# Minibinder mutations against a Marinifilum YdhG-like domain-containing protein

Target sequence: MDKVEEYIYNCEGEQQEILLQLHNLLLSFPHVVAKFKYKVPFYYRKSWVCYLLANKNGTVELSFTRARELADDFKILDFKDRKMVASVSLSKPCDINNNIVDIIQEALILDDTVPYTKKWFGKDKK

Starting binder sequence: MDKENLIELKILLQMPIIDDPEEMAEIVQEYVPGGELGETIADLFASEEIQEAKEKAIDEIMKYLQ

Folding the sequences together gives this model.
């Protein structure tokens, strides 16, 4: 059993169901792979797209690594005090709705069309 | 110095589950193994509160790439 699957199965109840549904949804997109890094499942296509975090209160965070580059129409994303990363907090499996699918699709389009390092216009390292 | 490694480190600095300065210092060594930037970031985690260290480390990475 890989470490991502182990992470999901170590959770219980609705939290496990949320994790499993998000995992299967993300992997349903072409060429998306899951890797266990830094204690959580990360999801990649060309680069880092998002990760999942199981909170002790039973919610799941779906966190997008390039969230500030997404359209602001996704008001459910919460940056808190972070510069690049924003999350949606899911409490029940039914919270996985078309808005969640839409955000994932936009994050994958961003990954395909805007190079991960494009925003860094600084000097090359010598 | 790999720009991809620095971008990944910036993401990791924003993850709430990494809240131990020593664990963060080990991660920094993985992404910036040696050099002045790596030592500067490690010093931040040794001398600052974890959230302040994270914020200053992000700023140092950004300055380095400018």
């Amino acid at each position: 059993m890989d470490k991502v699957e182990e992470y999901i199965y170590n959770c219980e109840g609705e939290q496990q169901e949320i994790l499993l549904q998000l995992h299967n949804l993300l992997l349903s997109f072409p060429h998306v792979v899951a890797k266990f890094k830094y204690k959580v499942p990360f999801y990649y296509r060309k680069s880092w797209v998002c990760y999942l975090l199981a909170n002790k209160n039973g919610t799941v965070e779906l966190s997008f690594t390039r969230a500030r580059e997404l359209a602001d129409d996704f008001k459910i994303l919460d940056f808190k005090d972070r510069k690049m990363v924003a999350s949606v907090s899911l409490s029940k499996p039914c919270d996985i709705n078309n808005n969640i699918v839409d955000i994932i699709q936009e994050a994958l389009i961003l990954d395909d069309t805007v190079p991960y390092t494009k925003k860094w216009f600084g000097k090359d390292k010598k | 110095m790999d720009k991809e490694n620095l971008i990944e480190l910036k993401i990791l600095l924003q993850m709430p589950i990494i809240d131990d300065p020593e664990e963060m210092a080990e991660i920094v060594q993985e992404y910036v193994p040696g050099g002045e930037l790596g030592e500067t970031i490690a010093d931040l985690f040794a001398s600052e509160e974890i959230q302040e260290a994270k914020e200053k480390a992000i700023d140092e990475i950004m300055k380095y790439l400018q």

Every structure and effect on binding reported here came from computation, not experiment.

## Step 1: Q14M, I18M

The binder's Gln14, in helix 1, lay against target Arg82 and Val85 and hydrogen-bonded to the backbone of Lys83, Met84 and Val85. Its loop residue Ile18 grazed target Tyr38. According to the structural model, Q14M with I18M decreased binding, so the starting design remained the incumbent, the best so far. No reliable pose emerged, perhaps because a methionine side chain cannot replace those hydrogen bonds.

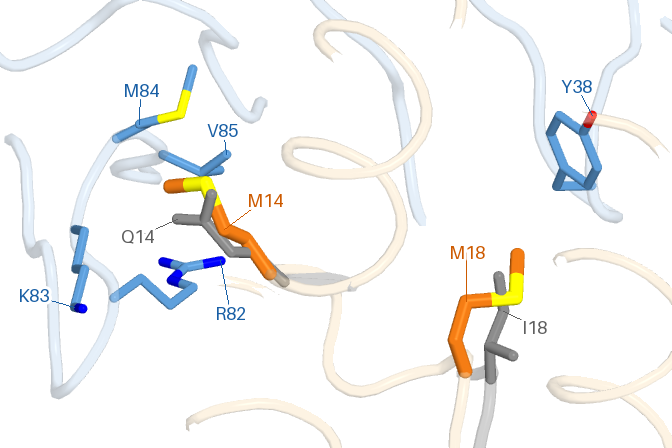
Q14M and I18M overlaid on the earlier pose near target Tyr38 and Arg82 to Val85, with old side chains gray, new ones orange and target residues blue. Only one of the repeated predictions is pictured each time, with dashes for its possible hydrogen bonds; a bond that most other predictions lack is treated as absent in the text.

## Step 2: I17E, A46D

Binder loop residue Ile17 touched target Lys39 and Leu53, while Ala46 in helix 3 had no stable contact. I17E with A46D was predicted to hurt binding and was dropped. The variant could not be placed with confidence; a carboxylate may be a poor neighbour for the nonpolar Leu53.

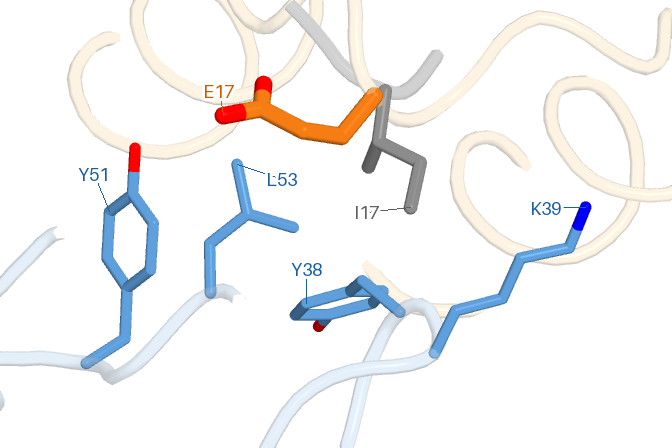
I17E beside target Tyr38, Lys39, Tyr51 and Leu53.

## Step 3: I7F, Q14E, I18L, Y31R

Binder Ile7 in helix 1 touched target Tyr116 and Trp120, and Gln14 held the backbone of target Lys83 to Val85. Ile18 brushed target Tyr38, which Tyr31 in helix 2 both leaned on and hydrogen-bonded to. Modelled in complex, the variant was seemingly a far stronger binder and became the incumbent.

Phe7 met target Arg66, Met84 and Tyr116. Glu14 kept the backbone bonds and added packing against Met84, Leu18 settled on target Tyr38 and Lys39, and Arg31 retained the bond to Tyr38. Binder Lys3 also reached target Thr117. Fuller nonpolar packing probably contributed, but no single mutation could be credited.

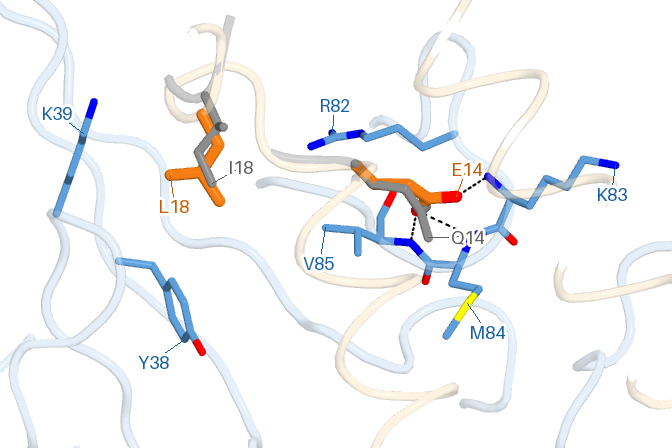
Q14E and I18L with target Tyr38, Lys39 and Arg82 to Val85.

## Step 4: K3Y, E4W, E8V, I11S

Along binder helix 1, Lys3 touched target Thr117, Glu4 met Tyr116, Glu8 met Trp48, and Ile11 sat against Trp48 and Thr65. The computed effect of these mutations was strongly affinity-reducing, and the incumbent stayed. No dependable pose was found. Shrinking Ile11 to a polar serine plausibly removed important packing, though the other changes may have mattered too.

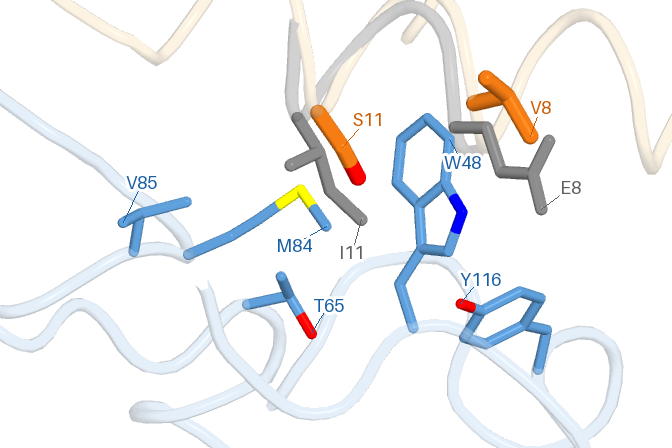
I11S and E8V overlaid on the earlier pose, near target Trp48, Thr65 and Tyr116.

## Step 5: M15Y, L65W

Binder loop residue Met15 rested on target Phe42 and Tyr51, while Leu65 in helix 4 only skimmed target Phe121. When modelled, M15Y with L65W appeared to impair binding greatly, and the pair was discarded. The pose was uncertain. A rigid tyrosine ring may not fit where flexible methionine adapted to the target's aromatics.

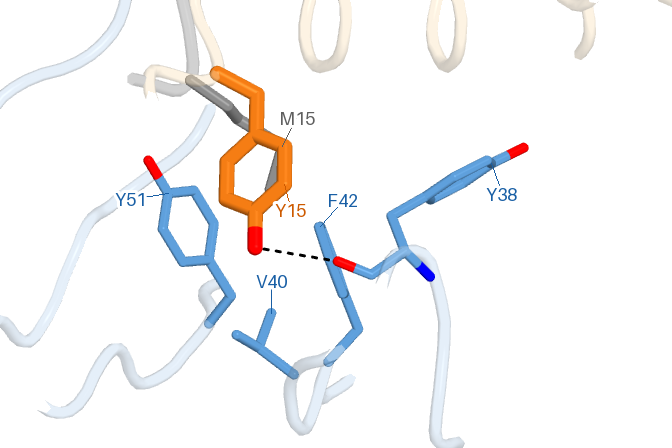
M15Y among target Tyr38, Val40, Phe42 and Tyr51.

## Step 6: K3R, I11T, E49G

Binder Lys3 touched target Thr117, and Ile11 touched target Trp48 and Thr65; loop residue Glu49 had no regular partner. The predicted verdict was detrimental, so the incumbent stood. Arg3 moved to target Phe121. Thr11 kept its neighbours and hydrogen-bonded to target Tyr116, which lost its contact with binder Glu4. The new bond may not have repaid the loss of nonpolar bulk.

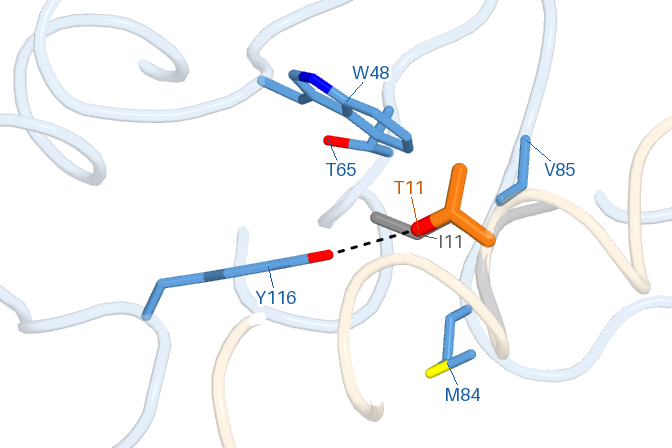
I11T with target Trp48, Thr65 and Tyr116.

## Step 7: K3R, E4K, I11T, M15N

Binder Lys3 and Glu4 met target Thr117 and Tyr116 respectively, Ile11 met Trp48 and Thr65, and Met15 met Phe42 and Tyr51. The model indicated a large decrease in binding, and nothing was kept. It offered no trustworthy pose. Making positions 11 and 15 smaller and more polar likely weakened adjacent hydrophobic contacts.

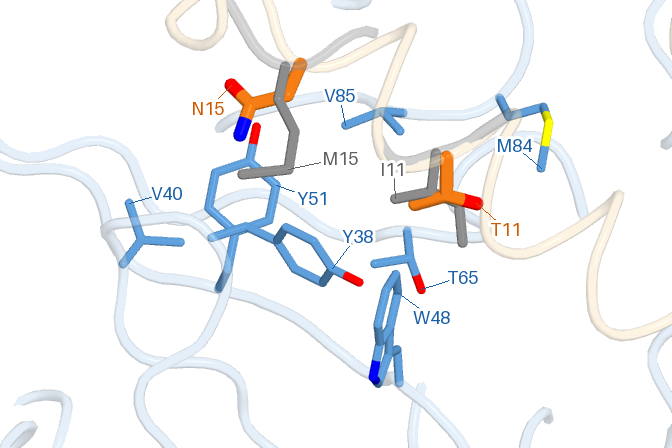
M15N and I11T overlaid on the earlier pose, near target Trp48, Tyr51 and Thr65.

## Step 8: E14Q, L18I

These mutations restored two starting residues. Binder Glu14 had gripped the backbone of target Lys83 to Val85, and Leu18 had covered target Tyr38 and Lys39. The reversion was predicted to hurt binding badly and was rejected. With no clear pose despite Phe7 and Arg31, at least one of Glu14 and Leu18 evidently mattered. A carboxylate may accept backbone hydrogen bonds more strongly than an amide, particularly beside target Arg82 and Lys83.

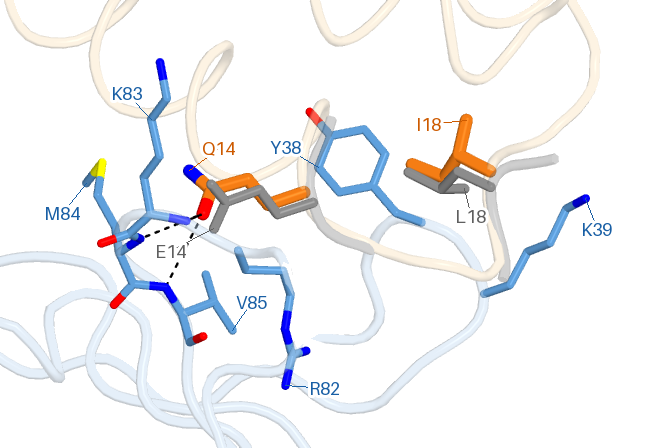
E14Q and L18I with target Tyr38, Lys39 and Arg82 to Val85.

## Step 9: F7N, E14A

Binder Phe7 lay against target Arg66, Met84 and Tyr116, and Glu14 bonded to the target loop around Met84. The modelled variant seemed a much weaker binder and was set aside. Its placement was unresolved. Alanine cannot make side-chain hydrogen bonds and asparagine lacks a broad nonpolar face, so either loss could explain the result.

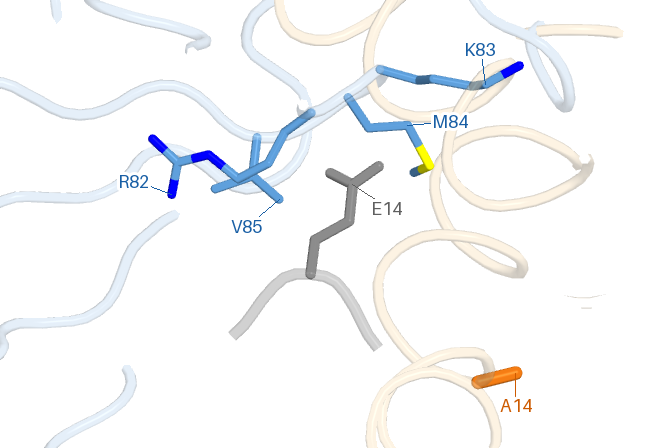
E14A overlaid on the earlier pose, beside target Arg82 to Val85.

## Step 10: K10R, L12F, E14D, L65Q

In binder helix 1, Lys10 touched target Met84, Leu12 touched Tyr38 and Trp48, and Glu14 held the Met84 loop. Leu65 grazed target Phe121. The set was computed to be sharply affinity-reducing and was not retained. No convincing pose resulted. Aspartate keeps the charge but may be too short to reach the backbone, and phenylalanine may crowd position 12.

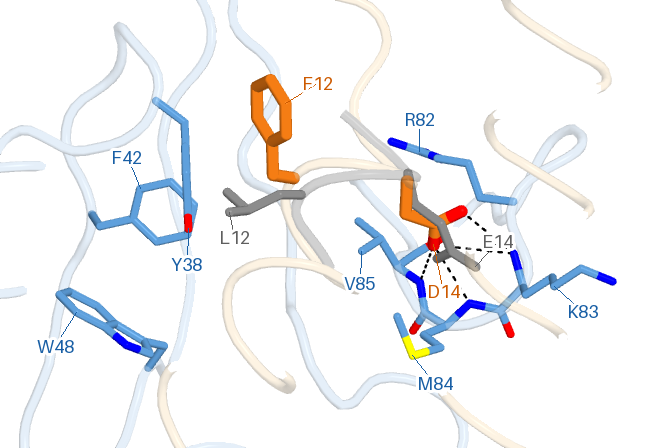
E14D and L12F with target Tyr38, Trp48 and Arg82 to Val85.

## Step 11: E4M, F7I, E14W

Binder Glu4 and Phe7 shared target Tyr116, with Phe7 also on Arg66 and Met84, while Glu14 bonded to the target backbone. In the model, these mutations appeared to impair binding severely, leaving the incumbent in place. The complex was poorly defined. Tryptophan is bulky and lacks acceptor oxygens, so it probably could not stand in for Glu14.

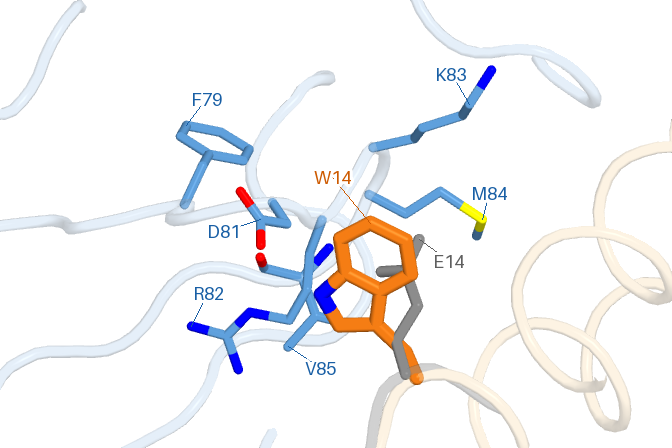
E14W overlaid on the earlier pose, near target Phe79 and Asp81 to Val85.

## Step 12: F7W, M15V

Binder Phe7 contacted target Arg66, Met84 and Tyr116, and Met15 contacted target Phe42 and Tyr51. The computed verdict on F7W with M15V was highly detrimental, and both were dropped. No pose was reliable. Both positions stayed hydrophobic, suggesting that shape mattered: tryptophan may be too large, or valine too short.

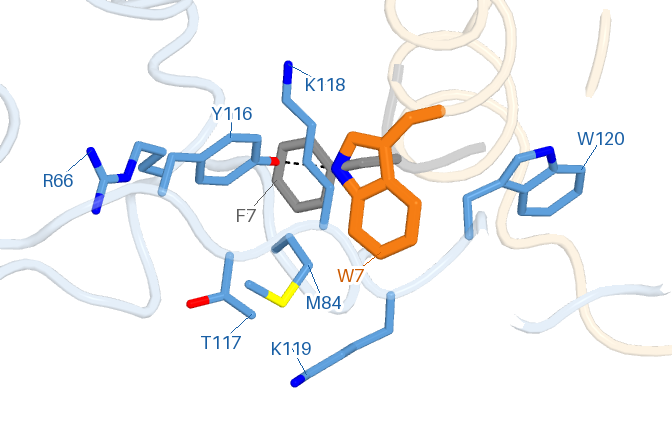
F7W among target Arg66, Met84 and Tyr116 to Trp120.

## Step 13: K10L, A42S, D43S

Binder Lys10 leaned on target Met84, whereas Ala42 and Asp43 in helix 3 made no lasting contact. According to the model, the mutations increased binding, and all three entered the incumbent. Leu10 touched target Met84 and Phe121, the serines stayed off the interface, and binder Lys3 let go of target Thr117. Replacing a charge with leucine beside nonpolar residues was the likeliest cause, though it was not tested alone.

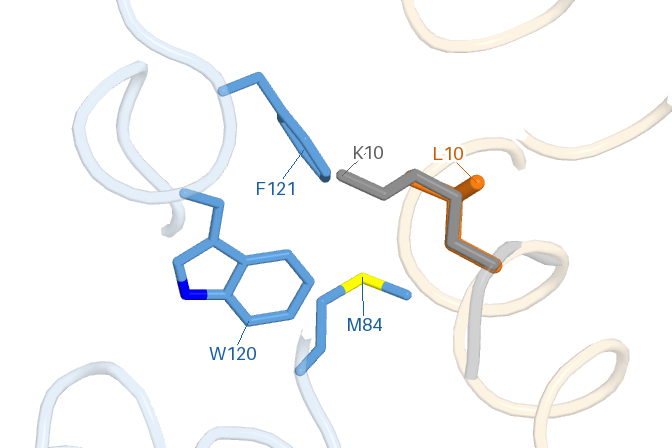
K10L with target Met84, Trp120 and Phe121.

## Step 14: K3R, I11T, E49G

The step 6 mutations recurred on the new incumbent, where Ile11 touched target Trp48 and Thr65 and neither Lys3 nor Glu49 had a consistent partner. They were predicted to hurt binding greatly and were discarded. Thr11 touched target Trp48, Thr65 and Val85, Arg3 brushed Tyr116 and Thr117, and Gly49 stayed clear. Threonine now lacked its hydrogen bond to Tyr116, possibly making its polarity costlier.

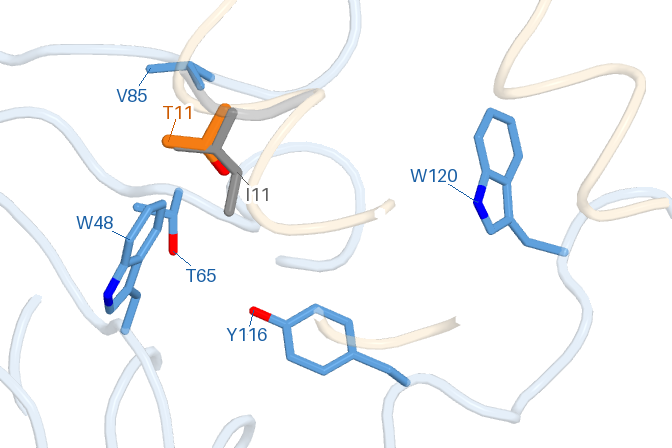
I11T with target Trp48, Thr65, Val85 and Tyr116.

## Step 15: K3R, I58V

Binder Lys3 had no persistent contact, and Ile58 in helix 4 touched target Lys83. In the modelled complex, the variant seemed about the same as a binder, so the incumbent remained. Arg3 found no partner and Val58 still touched Lys83. This suggested that K3R was not the main problem in step 14, pointing toward I11T without excluding E49G.

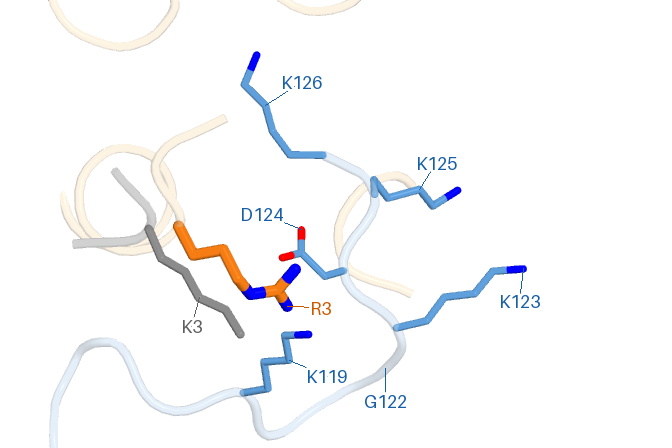
K3R with target Lys119 and Gly122 to Lys126.

## Step 16: D2S, L10I

Binder Asp2, in the N-terminal loop, lay off the interface, while Leu10 touched target Met84 and Phe121. The pair was predicted to be affinity-enhancing and was carried forward. Ser2 remained unengaged, and Ile10 met target Met84 and Trp120. Binder Phe7, Ile11 and Glu14 gained packing against target Met84, Val85 and Lys83 respectively. Isoleucine's branching may have seated helix 1 more snugly, although D2S could have contributed.

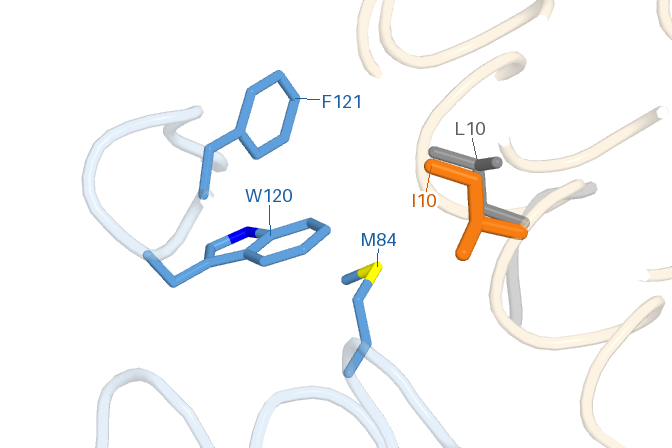
L10I with target Met84, Trp120 and Phe121.

## Step 17: E4L, F7T, I11S

Binder Glu4 touched target Tyr116; Phe7 spanned target Met84, Tyr116 to Lys118 and Trp120; and Ile11 met target Trp48, Thr65, Met84 and Val85. As modelled, the mutations appeared to impair binding heavily and were rejected. The pose shifted: Leu4 disengaged, Thr7 kept only Tyr116, and Ser11 kept only Thr65, hydrogen-bonding to its backbone. Binder Leu18 also lost target Lys39. Small polar residues apparently could not cover this largely nonpolar surface.

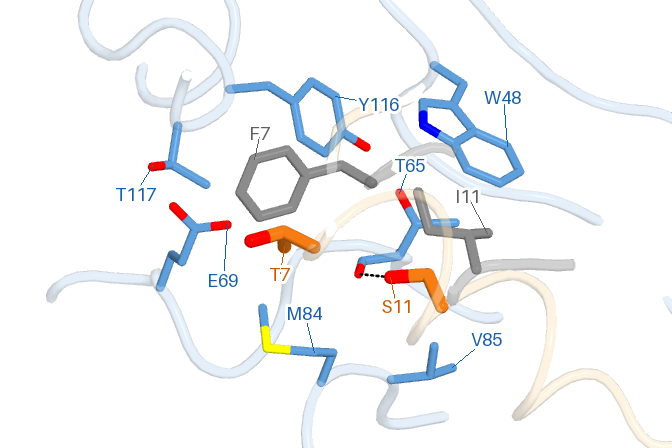
I11S and F7T with target Trp48, Thr65, Met84 and Tyr116.

## Step 18: E8L, L12F

Binder Glu8 and Leu12 both touched target Trp48, and Leu12 also met Tyr38. The predicted verdict was strongly detrimental, and the incumbent held. Leu8 added target Tyr116 and Phe12 added target Phe42, but binder Ile11 lost Trp48. The new side chains may have displaced a more valuable contact than they supplied.

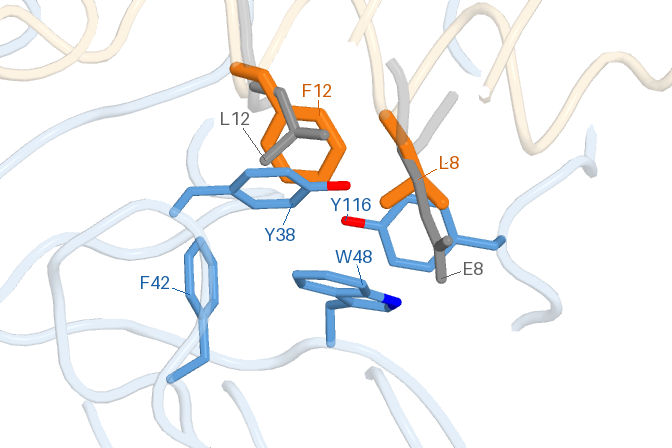
L12F and E8L with target Tyr38, Phe42, Trp48 and Tyr116.

## Final design: D2S, I7F, K10I, Q14E, I18L, Y31R, A42S, D43S

The best design came from step 16, building on steps 3 and 13. It had a confidently modelled interface and was predicted to bind far better than the start.

Final binder sequence: MSKENLFELIILLEMPILDDPEEMAEIVQERVPGGELGETISSLFASEEIQEAKEKAIDEIMKYLQ

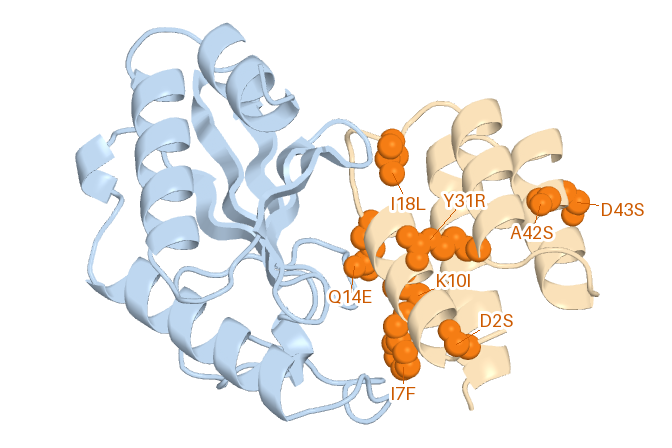
The final complex, with the target pale blue, the binder pale orange and side chains that differ from the start as orange spheres.

## What the target wanted from a binder

The predictions favored a closely fitted hydrophobic face on binder helix 1: aromatic Phe7 and branched Ile10 against target Met84 and Trp120, with aliphatic Ile11 and Leu12 against target Trp48. They also favored Glu14, a long hydrogen-bond acceptor, at the backbone of target Lys83 to Val85.

In the following binder loop, they preferred flexible Met15 on target Tyr38, Phe42 and Tyr51, nonpolar Ile17 on Lys39 and Leu53, and Leu18 on Tyr38 and Lys39. Binder Arg31 bonded to target Tyr38, and Glu23, never varied, formed a salt bridge with Lys39.

Variants fared worse in the predictions when they replaced Glu14 or Met15, put polar residues at positions 7, 11 or 17, or enlarged positions 7 or 12 beyond phenylalanine and leucine respectively. Because mutations always came in groups, each of these preferences remained an inference.